# Designing a nanobody against a Streptomyces aryl carrier-like protein

Target, an aryl carrier-like protein from Streptomyces: MSLTPPSSPPPSPLAPGDPDALRQWLREQCADCLGVPASSLATDVPLTDYGMTSVTGTALCGVMEEHLGVECDLGLLWQEPTIDGLTARLASRTVR

Starting nanobody, numbered sequentially from its first residue: EVQLVESGGGLVQAGGSLRLSCVASGIILGNKWRAWYRQPPGNERDWVATIIGTFTYYADSVKGRFTVSRDNAKNTLYLQMNSLEPEDTATYYCWDFAHDIWGQGTLVTVSS

In silico complex, binder last:
Amino acid sequence: MSLTPPSSPPPSPLAPGDPDALRQWLREQCADCLGVPASSLATDVPLTDYGMTSVTGTALCGVMEEHLGVECDLGLLWQEPTIDGLTARLASRTVR
Amino acid sequence: EVQLVESGGGLVQAGGSLRLSCVASGIILGNKWRAWYRQPPGNERDWVATIIGTFTYYADSVKGRFTVSRDNAKNTLYLQMNSLEPEDTATYYCWDFAHDIWGQGTLVTVSS
């Protein structure tokens, strides 16, 4: 207890830019998986509206697992179908 | 056991530069989500910079002055701090999202 900072959630609300960093990163990864420019994706629109499928969703999960260290499956993507929703879920650390 | 150890802090005059290092041990962290935070004396811990894969993100107060990078061969995260200002005085911490661990911190003091 003495040498580690308080564990999750972070000791204060995440700094305003940290959720923005994750949101921006997810937007770019979603865009890459869908084959579109990141600027064409709204963060509050379901990814299925942009044509995300089980194939592209599985690819996104792989990238998330590799870079975020979380377990991700298609169920998570369907429960949190927007970039904003995924960002909030991951930032709150309710996904493990 | 995973540990993060920051180093490179010290006393520097305004306008100067420092490079902080954060060495991970116990695992190879690769391209995972890592960040730098800082805690000014008597204040809350503030976000500074984030790296996820090859993408980097910065707080507005440090954009253009600070650069986060990593060297996976050395399992090390870096923060290059240029054009330092007295307001940058803080203890700097590295953070690993996957394991939710922090380093012990390294103190940076910027004198005017």

Every structure and every binding effect described here is a computational prediction, not a laboratory measurement.

## The tips of the three loops

What happens when G53, in the binder's CDR2, becomes leucine (G53→L)?

Prediction: the mutant underperforms the parent sequence, here the starting nanobody, in silico. Neither version gets a reliable placement on the target, so there are no contacts to compare. Leucine swaps a tiny, flexible residue for a bulky greasy one, and the loop may tolerate that poorly. G53 stays.

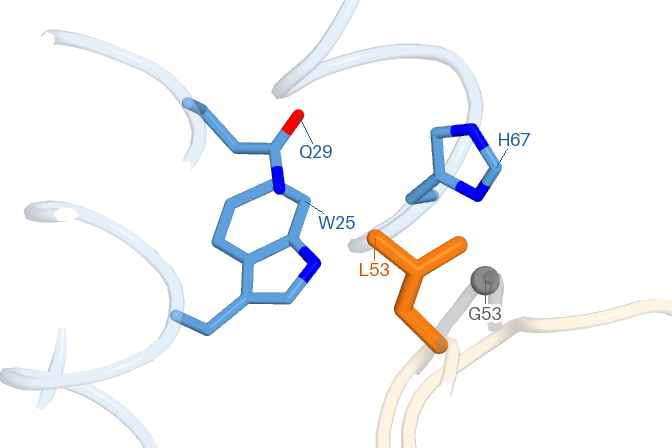
Close-up of G53→L near the target's W25, Q29 and H67, with the old side chain in gray, the new one in orange and the target's residues in blue. Dashes in these pictures mark polar contacts in a single prediction; some don't hold up in repeat predictions, and the text doesn't count them.

Next door in CDR2, what does I52→Y do, trading a branched aliphatic side chain for a larger aromatic one with a hydroxyl?

Prediction: affinity is lower than for the parent sequence, which is still the starting nanobody. The model commits to no position for either binder, so the contacts cannot say why. One possible reason is that tyrosine is too big for the space isoleucine fills. I52 is kept.

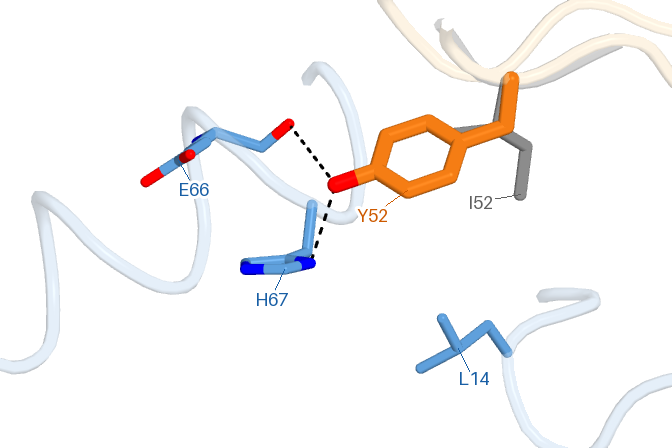
Close-up of I52→Y with the parent binder laid onto the mutant's pose, showing the target's L14, E66 and H67.

In CDR3, how does F97→L fare, where an aromatic ring gives way to a smaller aliphatic side chain?

Prediction: binding is reduced. Both side chains are hydrophobic, so greasiness alone does not seem to be enough; the flat ring of phenylalanine may matter. That is a guess from chemistry, since neither complex is modelled with confidence. The parent sequence keeps F97.

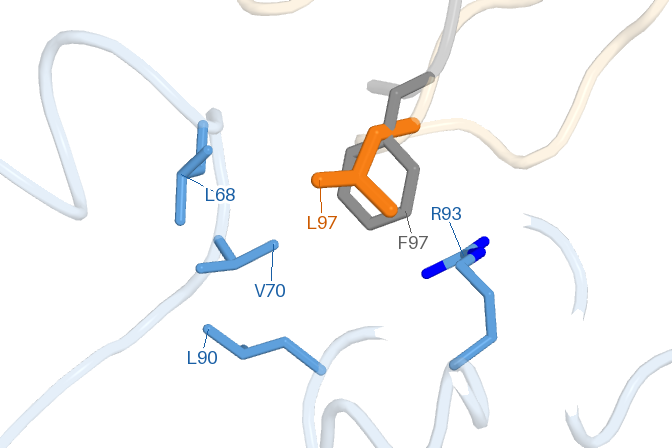
Close-up of F97→L beside the target's L68, V70, L90 and R93.

And in CDR1, what if the small polar N31 is made greasy, as N31→L?

Prediction: the mutant falls behind the parent sequence in modelled affinity. Once more there is no trustworthy pose before or after, so what this residue touches is unknown. Losing a polar group at a spot that may be partly exposed to water is a plausible cost. N31 remains.

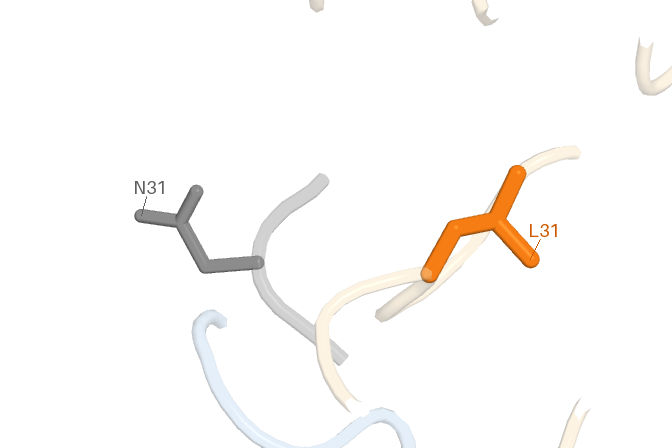
Close-up of N31→L with the parent binder laid onto the mutant's pose, where no target residue is close enough to be drawn.

Back at position 52 in CDR2, what does I52→G do by removing the side chain altogether?

Prediction: affinity is lower here too. With tyrosine and glycine both computed to be worse, a mid-sized hydrophobic side chain looks like the better fit, although no dependable contacts exist to confirm it. I52 is retained.

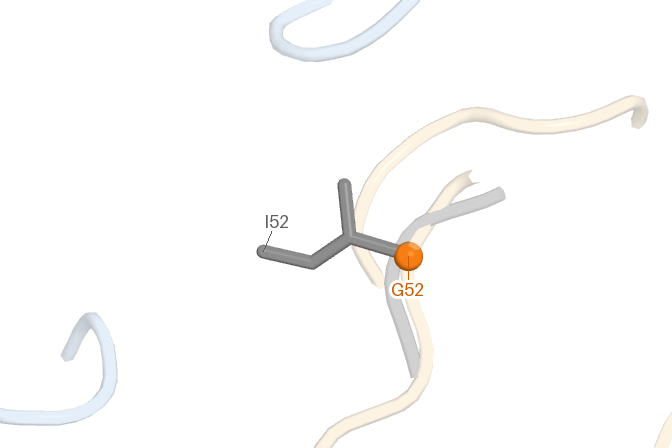
Close-up of I52→G with the parent binder laid onto the mutant's pose, where no target residue is close enough to be drawn.

CDR3 again: can F97 be replaced by a long, positively charged side chain, F97→K?

Prediction: the mutant underperforms in silico. The binding pose is uncertain on both sides of the comparison. Still, leucine and lysine both lose to phenylalanine, which is consistent with a need for an aromatic ring at this position. F97 stays in the parent sequence.

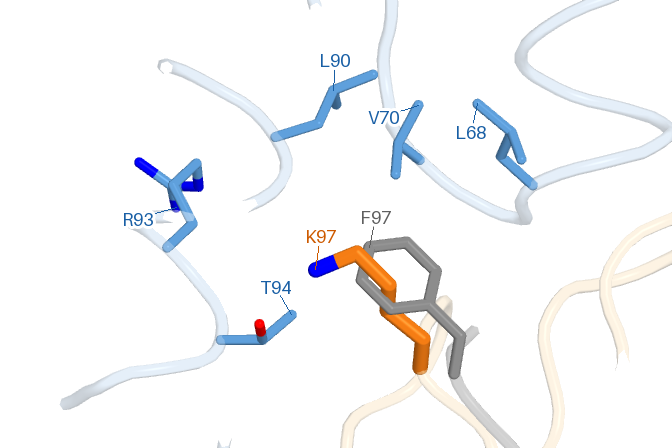
Close-up of F97→K beside the target's L68, V70, L90, R93 and T94.

## The middle of CDR3 and the end of CDR2

One residue along in CDR3, what does A98→V do, adding two methyl groups to a small side chain?

Prediction: the mutant outperforms the parent sequence. A98 had no reliable contacts to describe, whereas V98 is modelled in light contact with the target's L68, G69 and R93. A slightly larger hydrophobic side chain probably suits the neighborhood of L68, though such slender contacts explain only part of the gain. A98→V is carried forward, so the parent sequence now has V98.

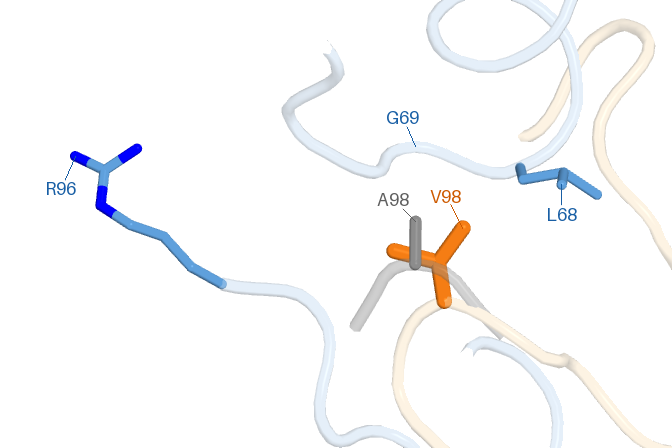
Close-up of A98→V near the target's L68, G69 and R96.

Toward the end of CDR2, what if Y57 loses its ring and hydroxyl, as Y57→I?

Prediction: binding is essentially unchanged. In the parent sequence, Y57 lies against the target's A21, Q24 and W25, and its side chain hydrogen-bonds to the backbone of W25 and to E28. I57 keeps only the contact with A21. Elsewhere, the binder's I52 now reaches H67 and F55 reaches Q24, while Y37 and W47 lose hydrogen bonds to D18 and W47 also leaves G17. These gains and losses may roughly cancel. The parent sequence keeps Y57.

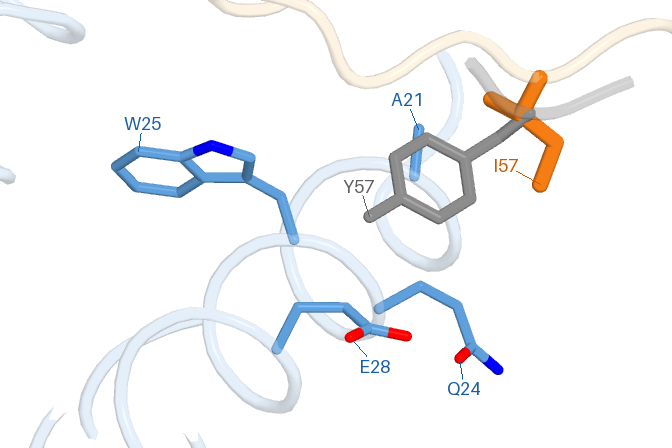
Close-up of Y57→I beside the target's A21, Q24, W25 and E28.

What does D100→E do near the end of CDR3, where the negative charge is kept on a slightly longer side chain?

Prediction: affinity is far lower. D100 sits against the target's R93 and forms a salt bridge with it; with E100, the model no longer finds a convincing pose. Since the charge is the same, the extra length is the likely problem. D100 stays.

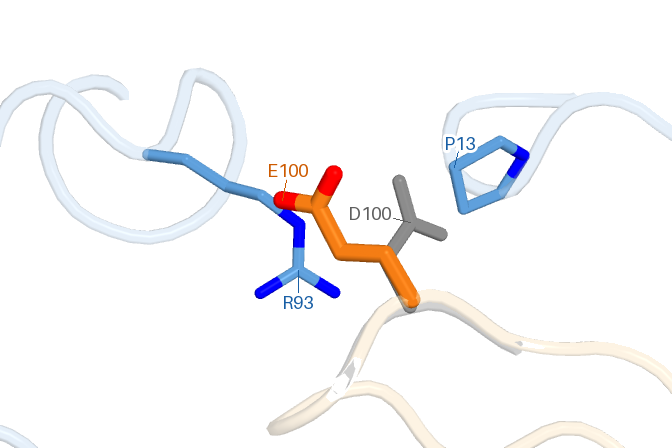
Close-up of D100→E, with the mutant laid onto the parent's pose, near the target's P13 and R93.

At position 57 again, what does a positive charge bring, as Y57→K?

Prediction: the mutant outperforms the parent sequence by a wide margin. K57 itself touches only A21, giving up the tyrosine's contacts with Q24 and W25 and its hydrogen bonds to E28 and the W25 backbone. Around it, the binder's I52 now meets H67 and F55 meets A21 and Q24, while N31 drops its contact with H67. Lysine's charge may suit a surface that carries the acidic D18 and E28, but no salt bridge is modelled, so the size of the gain is not fully explained. The parent sequence now carries Y57→K along with A98→V.

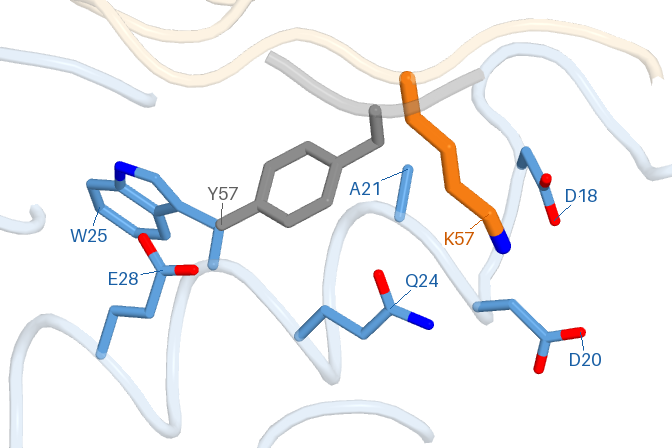
Close-up of Y57→K near the target's D18, D20, A21, Q24, W25 and E28.

Can a greasy side chain stand in for the acid in CDR3, as D100→I?

Prediction: binding is strongly reduced. I100 rests against the target's T94, and both the contact and the salt bridge that D100 made with R93 are gone. An uncharged side chain cannot pair with arginine, which fits the loss. D100 is kept.

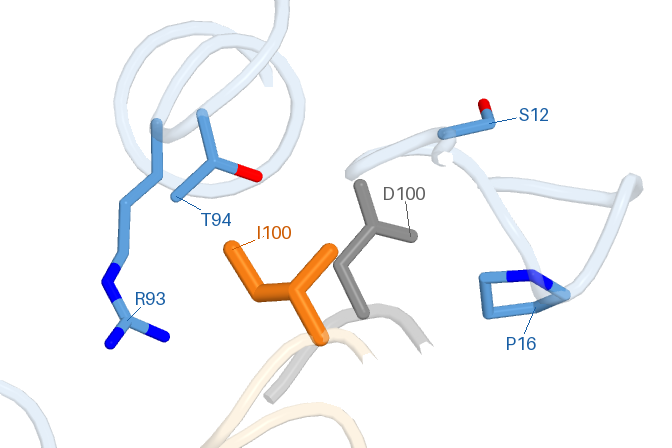
Close-up of D100→I near the target's S12, P16, R93 and T94.

And if the charge at that position is reversed, as D100→R?

Prediction: this mutant, too, is far behind the parent sequence in silico. The salt bridge to R93 disappears, and no dependable pose replaces the old one. Two arginines facing each other would be expected to repel. The parent sequence goes on with D100.

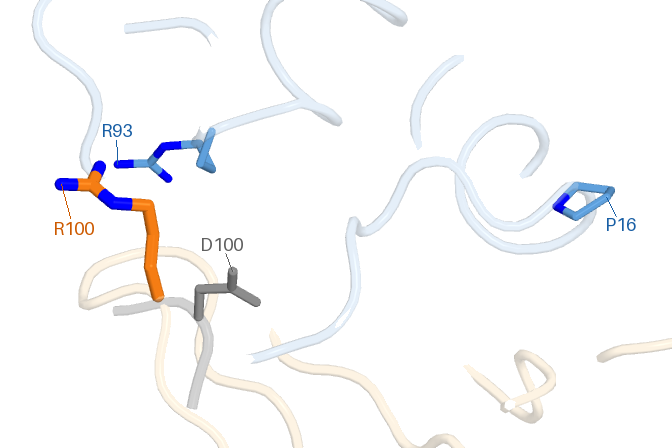
Close-up of D100→R near the target's P16 and R93.

## CDR1 and its neighbors

What follows from K32→N in CDR1, which shortens the side chain and removes its charge?

Prediction: affinity is lower. K32 rests against the target's E66, H67 and G69, and its side chain hydrogen-bonds to the backbone of E66. N32 only grazes E66 and H67. The binder's V98 gains contact with L68 and G69, evidently without making up the difference. Asparagine is probably too short to do lysine's job. K32 remains.

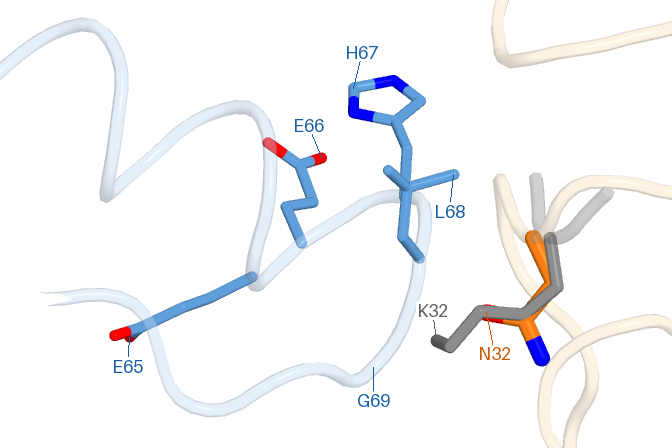
Close-up of K32→N near the target's E65, E66, H67, L68 and G69.

In CDR2, what does F55→R do, putting a charged chain where there was an aromatic ring?

Prediction: the mutant is much worse than the parent sequence. F55 nestles among the target's A21, Q24, W25 and E28, but the model has no firm placement for the R55 version. Even with the acidic E28 close by, a charged side chain seems a poor substitute for a ring that sits against A21 and W25. F55 stays.

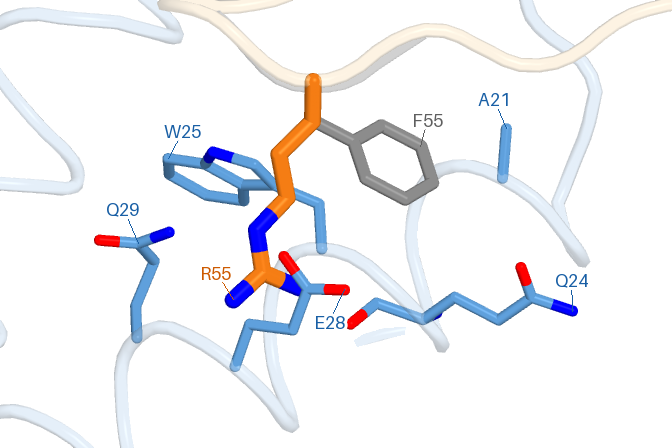
Close-up of F55→R, with the mutant laid onto the parent's pose, near the target's A21, Q24, W25, E28 and Q29.

Returning to CDR1, how does N31→M compare, with a long, flexible, greasy side chain in place of the small amide?

Prediction: binding is greatly reduced. N31 makes only slight contact with the target's E66 and H67, and the methionine mutant has no credible pose. As with leucine earlier, a hydrophobic side chain may be unwelcome beside the charged E66. N31 is retained.

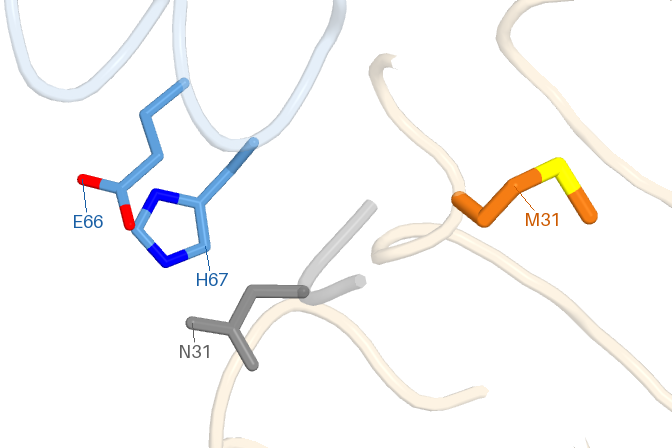
Close-up of N31→M, with the mutant laid onto the parent's pose, near the target's E66 and H67.

Does the amide still work on a longer arm, as N31→Q?

Prediction: the mutant underperforms, though not as badly as the methionine version. Q31 brushes the same two target residues, E66 and H67, as lightly as N31 does, so the contacts do not account for the drop. Polarity is preserved here, which leaves the added length as a possible cost. N31 stays.

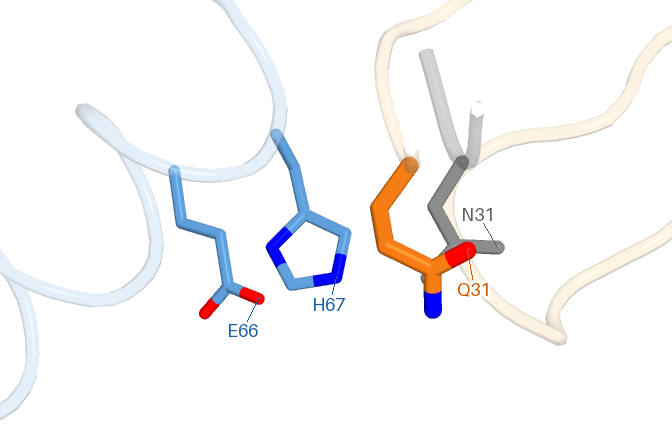
Close-up of N31→Q near the target's E66 and H67.

What if the positive charge at position 32 becomes negative, as K32→E?

Prediction: affinity is lower than for the parent sequence. E32 loses the hydrogen bond to the E66 backbone and most of lysine's contacts, leaving a faint touch on H67, while the binder's N31 moves closer to H67. A negative side chain next to the target's E65 and E66 would be expected to meet repulsion. K32 is kept.

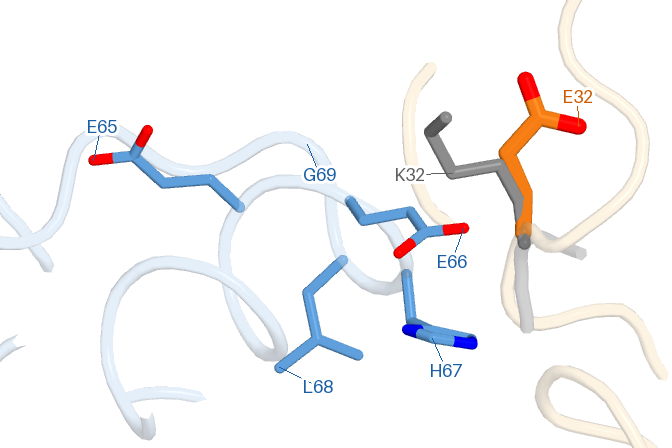
Close-up of K32→E near the target's E65, E66, H67, L68 and G69.

Also in CDR1, what does W33→H do, exchanging a large aromatic side chain for a smaller, more polar one?

Prediction: binding is improved. W33 lies against the target's D18, L22 and L68, and its backbone hydrogen-bonds with that of H67. H33 keeps the backbone bond and the contacts with both leucines, and its side chain now hydrogen-bonds to D18. Nearby, the binder's K57 gains a hydrogen bond to Q24, W95 meets D18 and F97 meets L90. A polar ring probably suits a spot that is part acidic, part greasy. W33→H joins A98→V and Y57→K in the parent sequence.

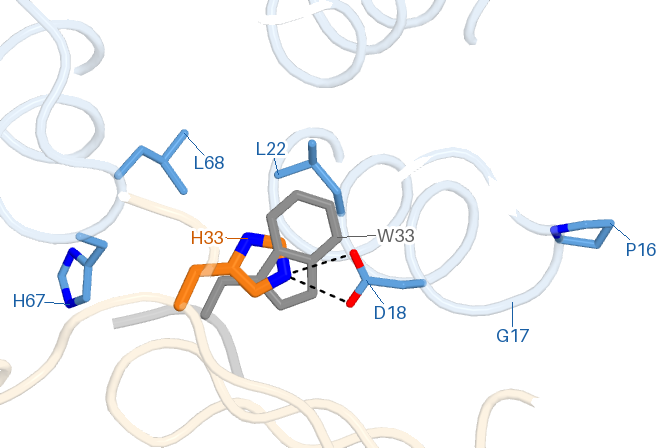
Close-up of W33→H near the target's P16, G17, D18, L22, H67 and L68.

Is any positive charge good enough at position 32, as K32→R would test?

Prediction: the mutant does far worse than the parent sequence. R32 still hydrogen-bonds to the E66 backbone and touches H67, but it loses lysine's contacts with E66 and G69. Arginine's bulkier head may fit less well, although these modest changes hardly explain so large a drop. K32 stays.

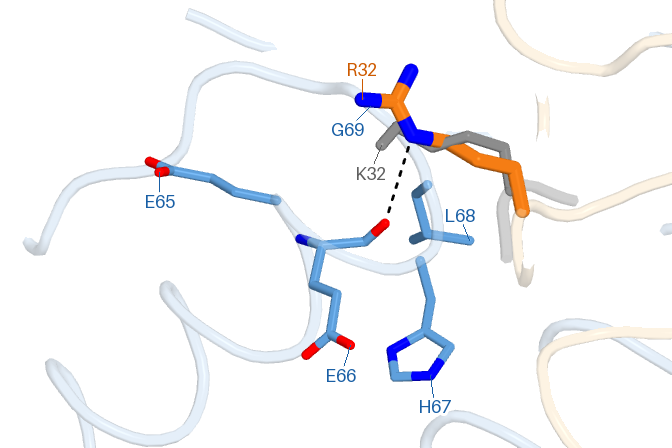
Close-up of K32→R near the target's E65, E66, H67, L68 and G69.

The best design overall is therefore the starting nanobody with W33→H/Y57→K/A98→V. It is predicted to bind far better than the start, through an interface modelled with moderate confidence.

Best design: EVQLVESGGGLVQAGGSLRLSCVASGIILGNKHRAWYRQPPGNERDWVATIIGTFTKYADSVKGRFTVSRDNAKNTLYLQMNSLEPEDTATYYCWDFVHDIWGQGTLVTVSS

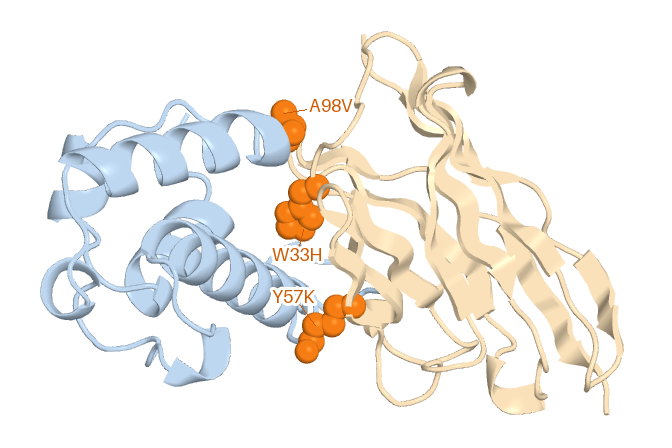
The whole modelled complex, with the target in pale blue, the binder in pale orange and the side chains that differ from the start as orange spheres.

## What this target wants from a binder

The predictions favor an acid of exactly the right length facing R93. D100 fills that role, and glutamate, isoleucine and arginine all cost a great deal there.

Along the helix surface around A21 and W25, they favor hydrophobic side chains from CDR2. F55 should stay aromatic rather than become arginine. I52, modelled against L22, W25 and H67 in the best design, does better than either tyrosine or glycine. At position 57, lysine is much preferred to tyrosine, while isoleucine is no better than tyrosine; the acidic surroundings offer a likely but incomplete reason.

Near D18, L22 and L68, a side chain that is both aromatic and polar does well: H33 improves on tryptophan. Around E66 and H67, the predictions favor lysine at position 32, with neither its charge nor its hydrogen bond sufficient alone, and a short polar asparagine at 31, with greasy or longer replacements best avoided.

In CDR3, F97 is modelled against L68, L90 and R93, and neither leucine nor lysine replaces it well. Valine at 98 is a better choice than alanine. The advice on G53, I52 and F97 is the least secure, because those edits were compared only in the starting nanobody, where no reliable pose was available.